Tuning a nanobody against a fungal ASCH domain

The starting design was a nanobody that sat across an acidic loop and neighbouring strands of an ASCH domain-containing protein from leotiomyceta. The structures and binding effects described here were all computed, not measured.

Target sequence: MALGERPISSDAILPMQDPYMTQIINGRKNYEFRKYCLKPCVKRIWFCRTGPHSSITHVCETLPARTRNPGDLPLDEDGLGNVEFNNRHKDWEGYDFAYEMVTVFELRRPISLKEMKEKYGFKSAPRGLVYLPKSISNS

Starting nanobody: QVQLVESGGGLVRTGGSLRLSCAASGSLSSNGLYKWYRQAPGLQREWIATINFNNYVTYASSVEGRFTGSRENEETVYLYLNNLEPEDTAVYYCEVIVPRYAAAYWGQGTQVTVSS

Predicted starting complex, target first:
Amino acid sequence: MALGERPISSDAILPMQDPYMTQIINGRKNYEFRKYCLKPCVKRIWFCRTGPHSSITHVCETLPARTRNPGDLPLDEDGLGNVEFNNRHKDWEGYDFAYEMVTVFELRRPISLKEMKEKYGFKSAPRGLVYLPKSISNS
Amino acid sequence: QVQLVESGGGLVRTGGSLRLSCAASGSLSSNGLYKWYRQAPGLQREWIATINFNNYVTYASSVEGRFTGSRENEETVYLYLNNLEPEDTAVYYCEVIVPRYAAAYWGQGTQVTVSS
């Protein structure tokens, strides 16, 4: 199936606040936990770091979601939140999808909110996960 | 296709030390996420250490303080095993996760045997 030809690219943008962004940067947080499944074509998450940065500063590469269905292996307990996910801790209620962040790259130049509006068509700062159109992600 | 080769295992007395190596064939084009596991006869495979892209290393409680992981480069990592005990006897495996292939690659393992 040739999904790469659809309007949704392999890239999504996710707002991220500290200290979580710092934990991602230093590798202490190695999974992103979501209440929903990302579209299967997504392989990279671009982090729009919240104020005072207010810009896209980093991008990570992810693997397909891990889940907690019968027969699924637990996550390795090598990162913040992984034990809690495996044990269905009450604060993880509804977070059924775990995306391992296997690399994290800092952009040479952050993409400002102004650039996001002008170049990528945003009307305001992202308040949640946003999928990028294929034509925009190539830039 | 990535192939991993673990090496450096052997027979050692209690209290001894070994250095295990995990080497990938060819270029990975970036720092891969490496994980070390071990499997003793009749037991399930046990995660023991993770060396992330930023060289932060996380250890299972059973080995913390005795084992040290490090990265030499994108294709080679080490696991230093110190103060070995008979309970550390196992086949030690290396895994690398390479995001652009969306795949994990495993070596065939290297035997570590700790005699009393």

Numbering runs sequentially along each chain, with no antibody scheme. The nanobody's Lys35 formed salt bridges with target Asp76, Asp78 and Glu100, while its Tyr37, Trp47, Thr50 and Thr58 gathered around the Asp76 to Asp78 loop. Its Leu33, Phe53, Ile97 and Pro99 covered the strand surface around target Val102 and Thr103.

The first variant, L33E, replaced a CDR1 leucine that rested on target Val102. Introduced into the starting design, it produced a predicted loss in binding. No reliable pose emerged, probably because a carboxylate suits neither the valine nor the acidic residues nearby.

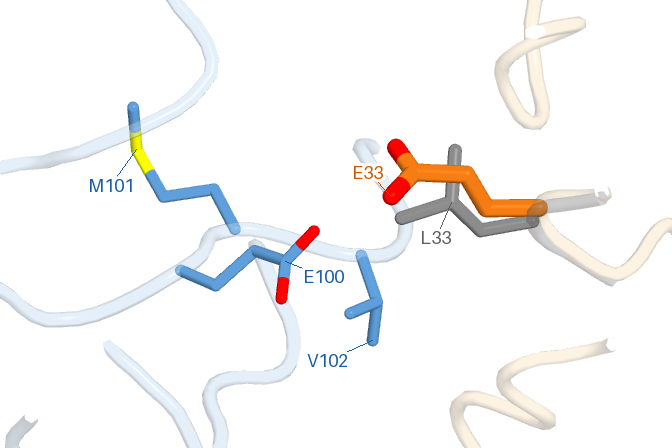
L33E laid onto the earlier pose near target Glu100, Met101 and Val102, with the old side chain gray, the new one orange and target residues blue. Throughout, dashed lines are the polar contacts of just the one model drawn; the text follows the consensus of the predictions, so the two can differ.

F53V+I97Y changed a CDR2 phenylalanine lying on target Thr103 and Val104, and a CDR3 isoleucine against target Leu63 and Val102. What the pair did to predicted binding was strengthen it, and both were kept. Tyr97 retained the isoleucine's contacts and hydrogen-bonded to target Glu61, while Val53 reached only Thr103. The nanobody's Asn54 and Thr58 lost hydrogen bonds to the target backbone. The tyrosine is the more plausible contributor, but it was not tested alone.

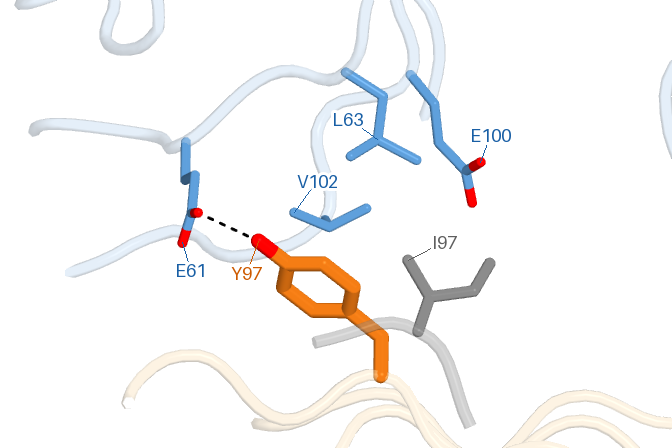
I97Y with target Glu61, Leu63, Glu100 and Val102.

Modelled next was V53W, at the valine touching target Thr103, and it appeared to enhance binding. Trp53 spread over target Val102, Thr103 and Val104, suggesting that a broad ring covers this strand better than a short branch. It was carried forward.

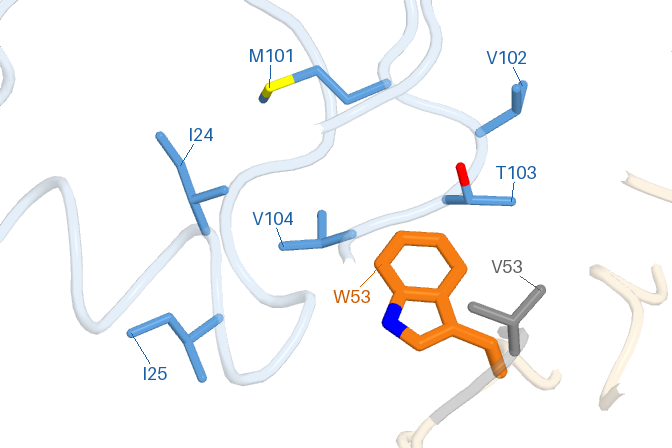
V53W with target Ile24, Ile25 and Val102 to Val104.

T58S removed a methyl group from a CDR2 residue in contact with target Asp78. In the best design so far, it produced a predicted loss in binding. Serine still touched Asp78, so the contacts offer no clear explanation.

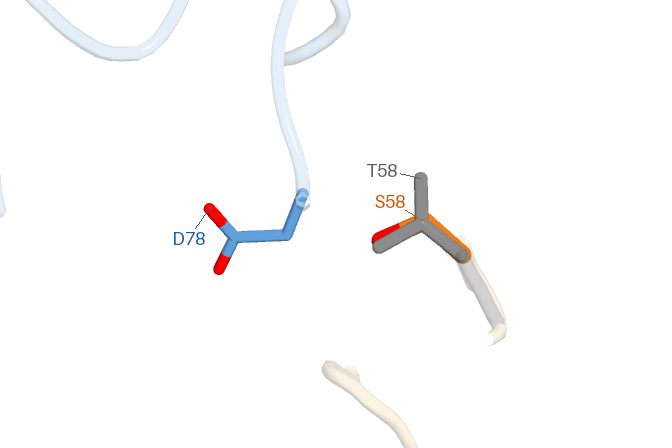
T58S beside target Asp78.

R100G took away a CDR3 arginine that had no consistent contact with the target. Its computed effect was to weaken binding greatly, leaving no dependable pose. No lost contact accounts for this, though glycine may have loosened the loop in this sequence context.

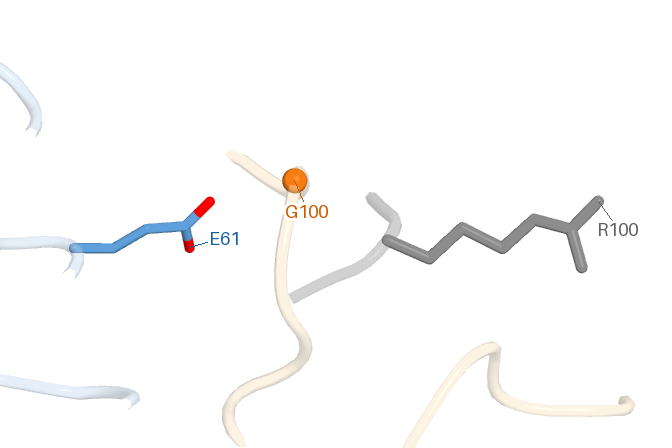
R100G laid onto the earlier pose near target Glu61.

A102L enlarged a CDR3 alanine that also lacked a steady partner. In the model it appeared to impair binding. The leucine only grazed target Glu61, perhaps adding bulk with little to rest against.

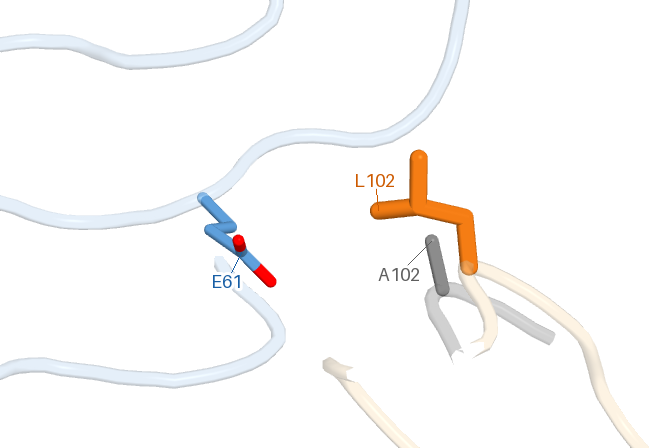
A102L near target Glu61.

N31S+P99S+A103E altered the nanobody's Pro99, which lay on target Thr103, and two residues with no regular contact. Together they produced a large predicted loss in binding, and the complex could not be placed with confidence. Extra negative charge facing an acidic surface is one possible cause, but the mutations cannot be separated.

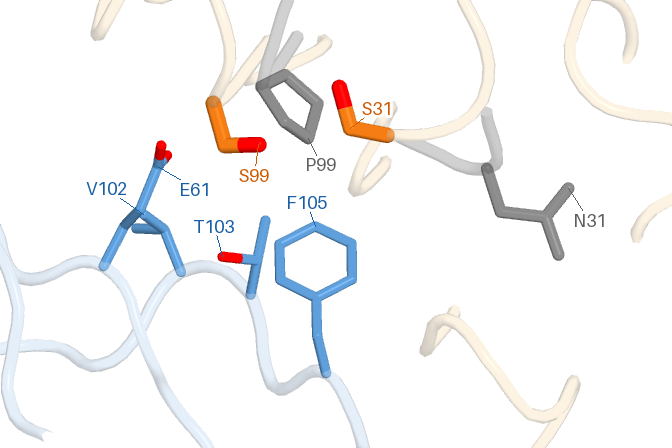
P99S and N31S laid onto the earlier pose, with target Glu61, Val102, Thr103 and Phe105.

A104R lengthened another CDR3 alanine that made no lasting contact. What it did to computed binding was strengthen it, and the mutation was retained. Arg104 formed a salt bridge with target Glu100, so the gain probably came from a long, positive side chain reaching that carboxylate.

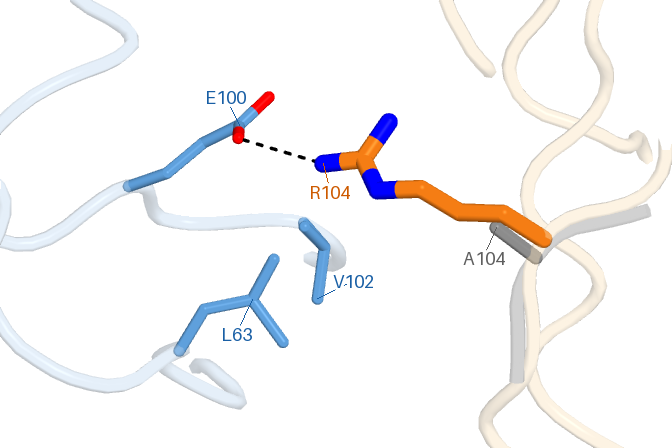
A104R with target Leu63, Glu100 and Val102.

T50V+N52F changed two CDR2 residues: Thr50 hydrogen-bonded to target Asp78, and Asn52 brushed target Asn26 and Gly27. When modelled, the pair appeared to impair binding severely, with no trustworthy pose. Valine lacks the hydroxyl for that bond and phenylalanine may have crowded the target loop, so either could be responsible.

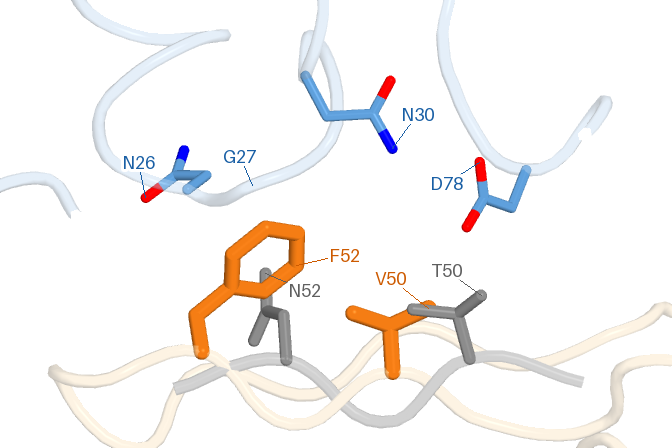
N52F and T50V with target Asn26, Gly27, Asn30 and Asp78.

K35N replaced the lysine that bridged target Asp76, Asp78 and Glu100. Introduced into the best design so far, it produced a large predicted loss in binding. The model found no convincing pose, presumably because a short, neutral amide cannot balance those clustered carboxylates.

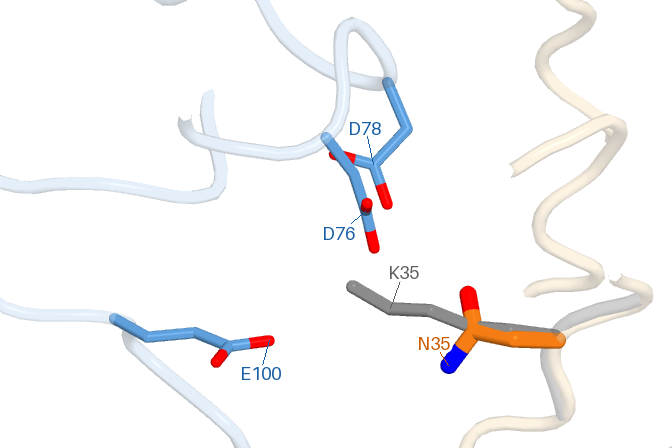
K35N laid onto the earlier pose, facing target Asp76, Asp78 and Glu100.

R104D reversed the charge of the nanobody residue paired with target Glu100. Its predicted effect was to weaken binding sharply. The pose became uncertain, consistent with repulsion replacing a salt bridge.

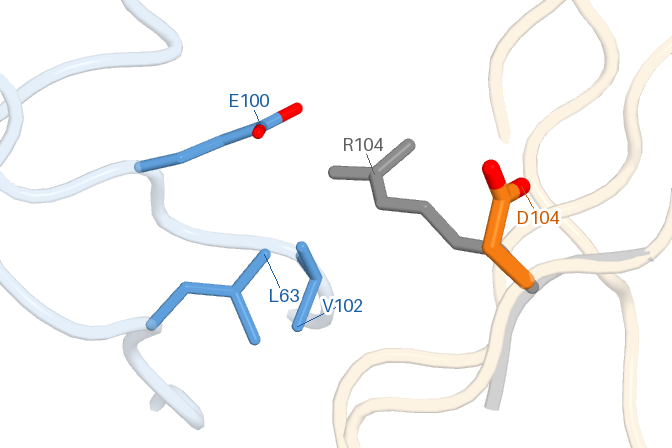
R104D laid onto the earlier pose, with target Leu63, Glu100 and Val102.

R104M put a long, neutral side chain in place of the same Glu100 partner. In the model it appeared to impair binding greatly. Methionine made only glancing contact with target Leu63. Taken with the alanine and aspartate, this suggests that the position rewards positive charge and that length alone is not enough.

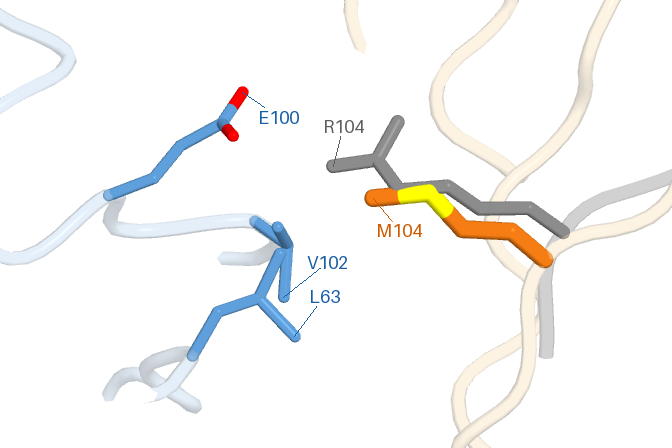
R104M with target Leu63, Glu100 and Val102.

N31S+R100G+A102L combined mutations at nanobody positions that had no stable contacts. They produced a predicted gain in binding and were all carried forward. Ser31 still had no steady partner, but the Gly100 backbone hydrogen-bonded to target Glu61, and Leu102 settled against target Lys43 and Glu61. The nanobody's Pro99 also reached target Phe105, and its Arg104 reached Leu63.

R100G and A102L had each fared worse alone. Glycine may have let CDR3 bend so that the leucine found a surface, although Ser31 and the presence of Arg104 could also have mattered.

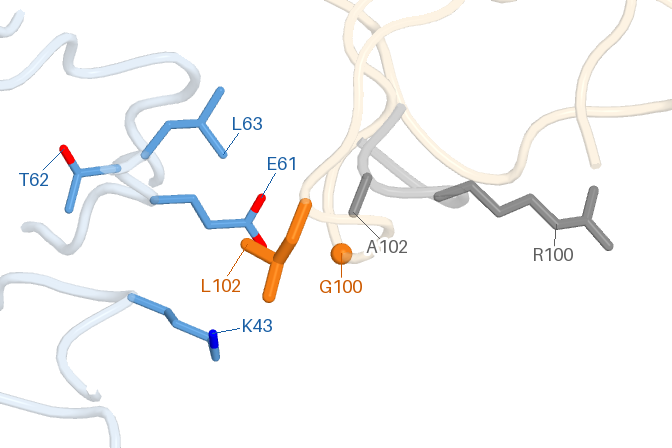
A102L and R100G with target Lys43, Glu61, Thr62 and Leu63.

W53F shrank the ring covering target Val102, Thr103 and Val104. What it did to predicted binding was leave it about as it was, and tryptophan stayed. Phe53 kept Thr103 and Val104 but missed Val102, and the nanobody's Tyr97 lost its packing against target Glu61. Either aromatic ring seems adequate here.

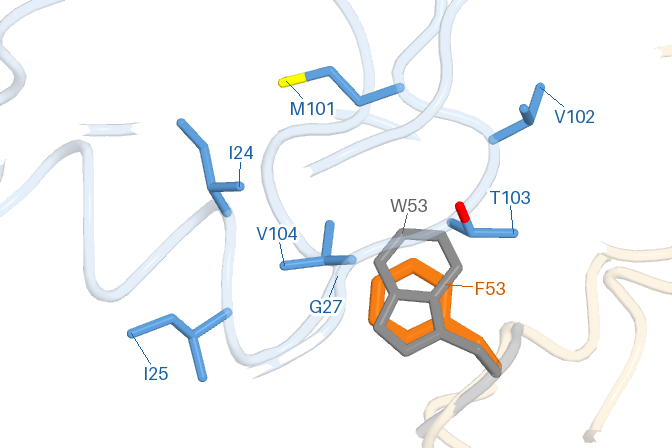
W53F with target Ile24, Ile25 and Val102 to Val104.

N54A+Y97I+P99S changed an asparagine skimming target Ile25 and Asn26, the tyrosine bonded to target Glu61, and the proline on target Thr103 and Phe105. The modelled combination appeared to leave binding essentially unaffected and was not kept. Ala54 touched Asn26, Ile97 held Leu63 and Val102, and Ser99 took over hydrogen bonding to Glu61. The nanobody's Asn52 and Trp53 gained hydrogen bonds to the backbone of target Gly27 and Ile24, respectively. These gains may have offset the lost packing.

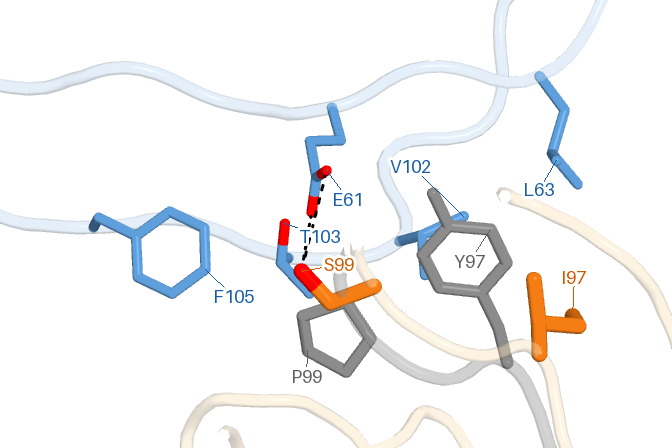
Y97I and P99S with target Glu61, Leu63, Val102, Thr103 and Phe105.

L33I+T50H+P99N altered the leucine on target Val102, the threonine bonded to Asp78, and the proline on Thr103 and Phe105. In the best design so far, they produced a large predicted loss in binding. Ile33 and His50 preserved their predecessors' contacts, and Asn99 kept only Thr103. However, the nanobody's Lys35 lost target Glu100 and its Tyr97 lost Glu61. The interface may have shifted, though no single mutation can be blamed.

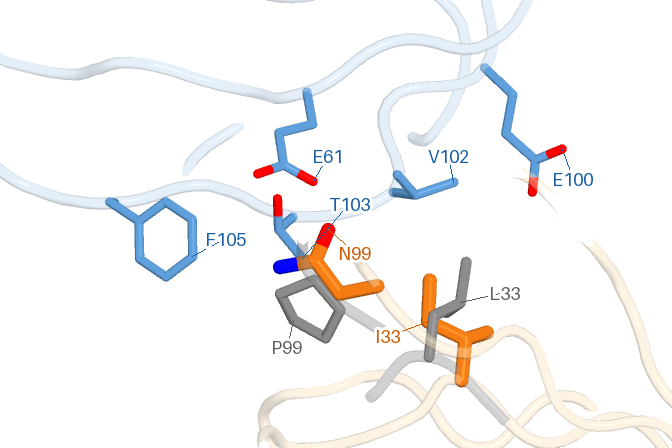
P99N and L33I with target Glu61, Glu100, Val102, Thr103 and Phe105.

The best design overall carried N31S+F53W+I97Y+R100G+A102L+A104R. It was predicted to bind far better than the start, with a confidently modelled interface.

Final nanobody: QVQLVESGGGLVRTGGSLRLSCAASGSLSSSGLYKWYRQAPGLQREWIATINWNNYVTYASSVEGRFTGSRENEETVYLYLNNLEPEDTAVYYCEVYVPGYLARYWGQGTQVTVSS

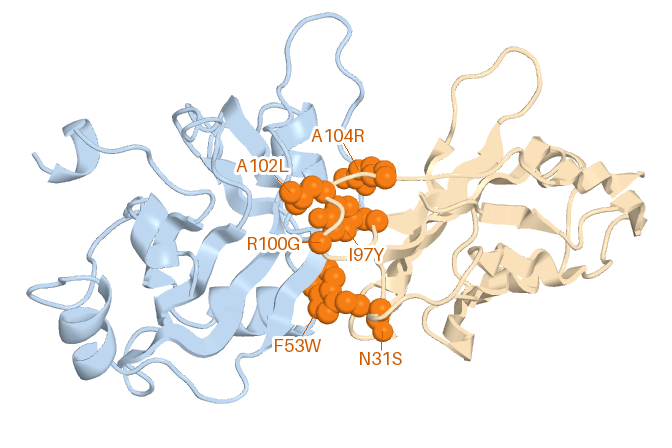
The final complex, with the target pale blue, the nanobody pale orange and side chains that differ from the start as orange spheres.

For this target, the predictions favor positive charge facing Asp76, Asp78 and Glu100, supplied by the nanobody's Lys35 and Arg104. Around the acidic loop, its Tyr37 and Thr50 provided hydrogen bonds and Trp47 provided packing, while threonine was preferred to serine at position 58. Over the target's strands, the models favor a nonpolar residue at nanobody position 33 and an aromatic ring at 53. Target Glu61 appears to want a hydrogen-bond donor, such as the nanobody's Tyr97 or perhaps Ser99. Gly100 and Leu102 in CDR3 were favored only in combination, in a design that also had Ser31 and Arg104. The predictions argue against acidic residues at nanobody positions 33 and 104, and against giving up the positive charge at 35 or 104.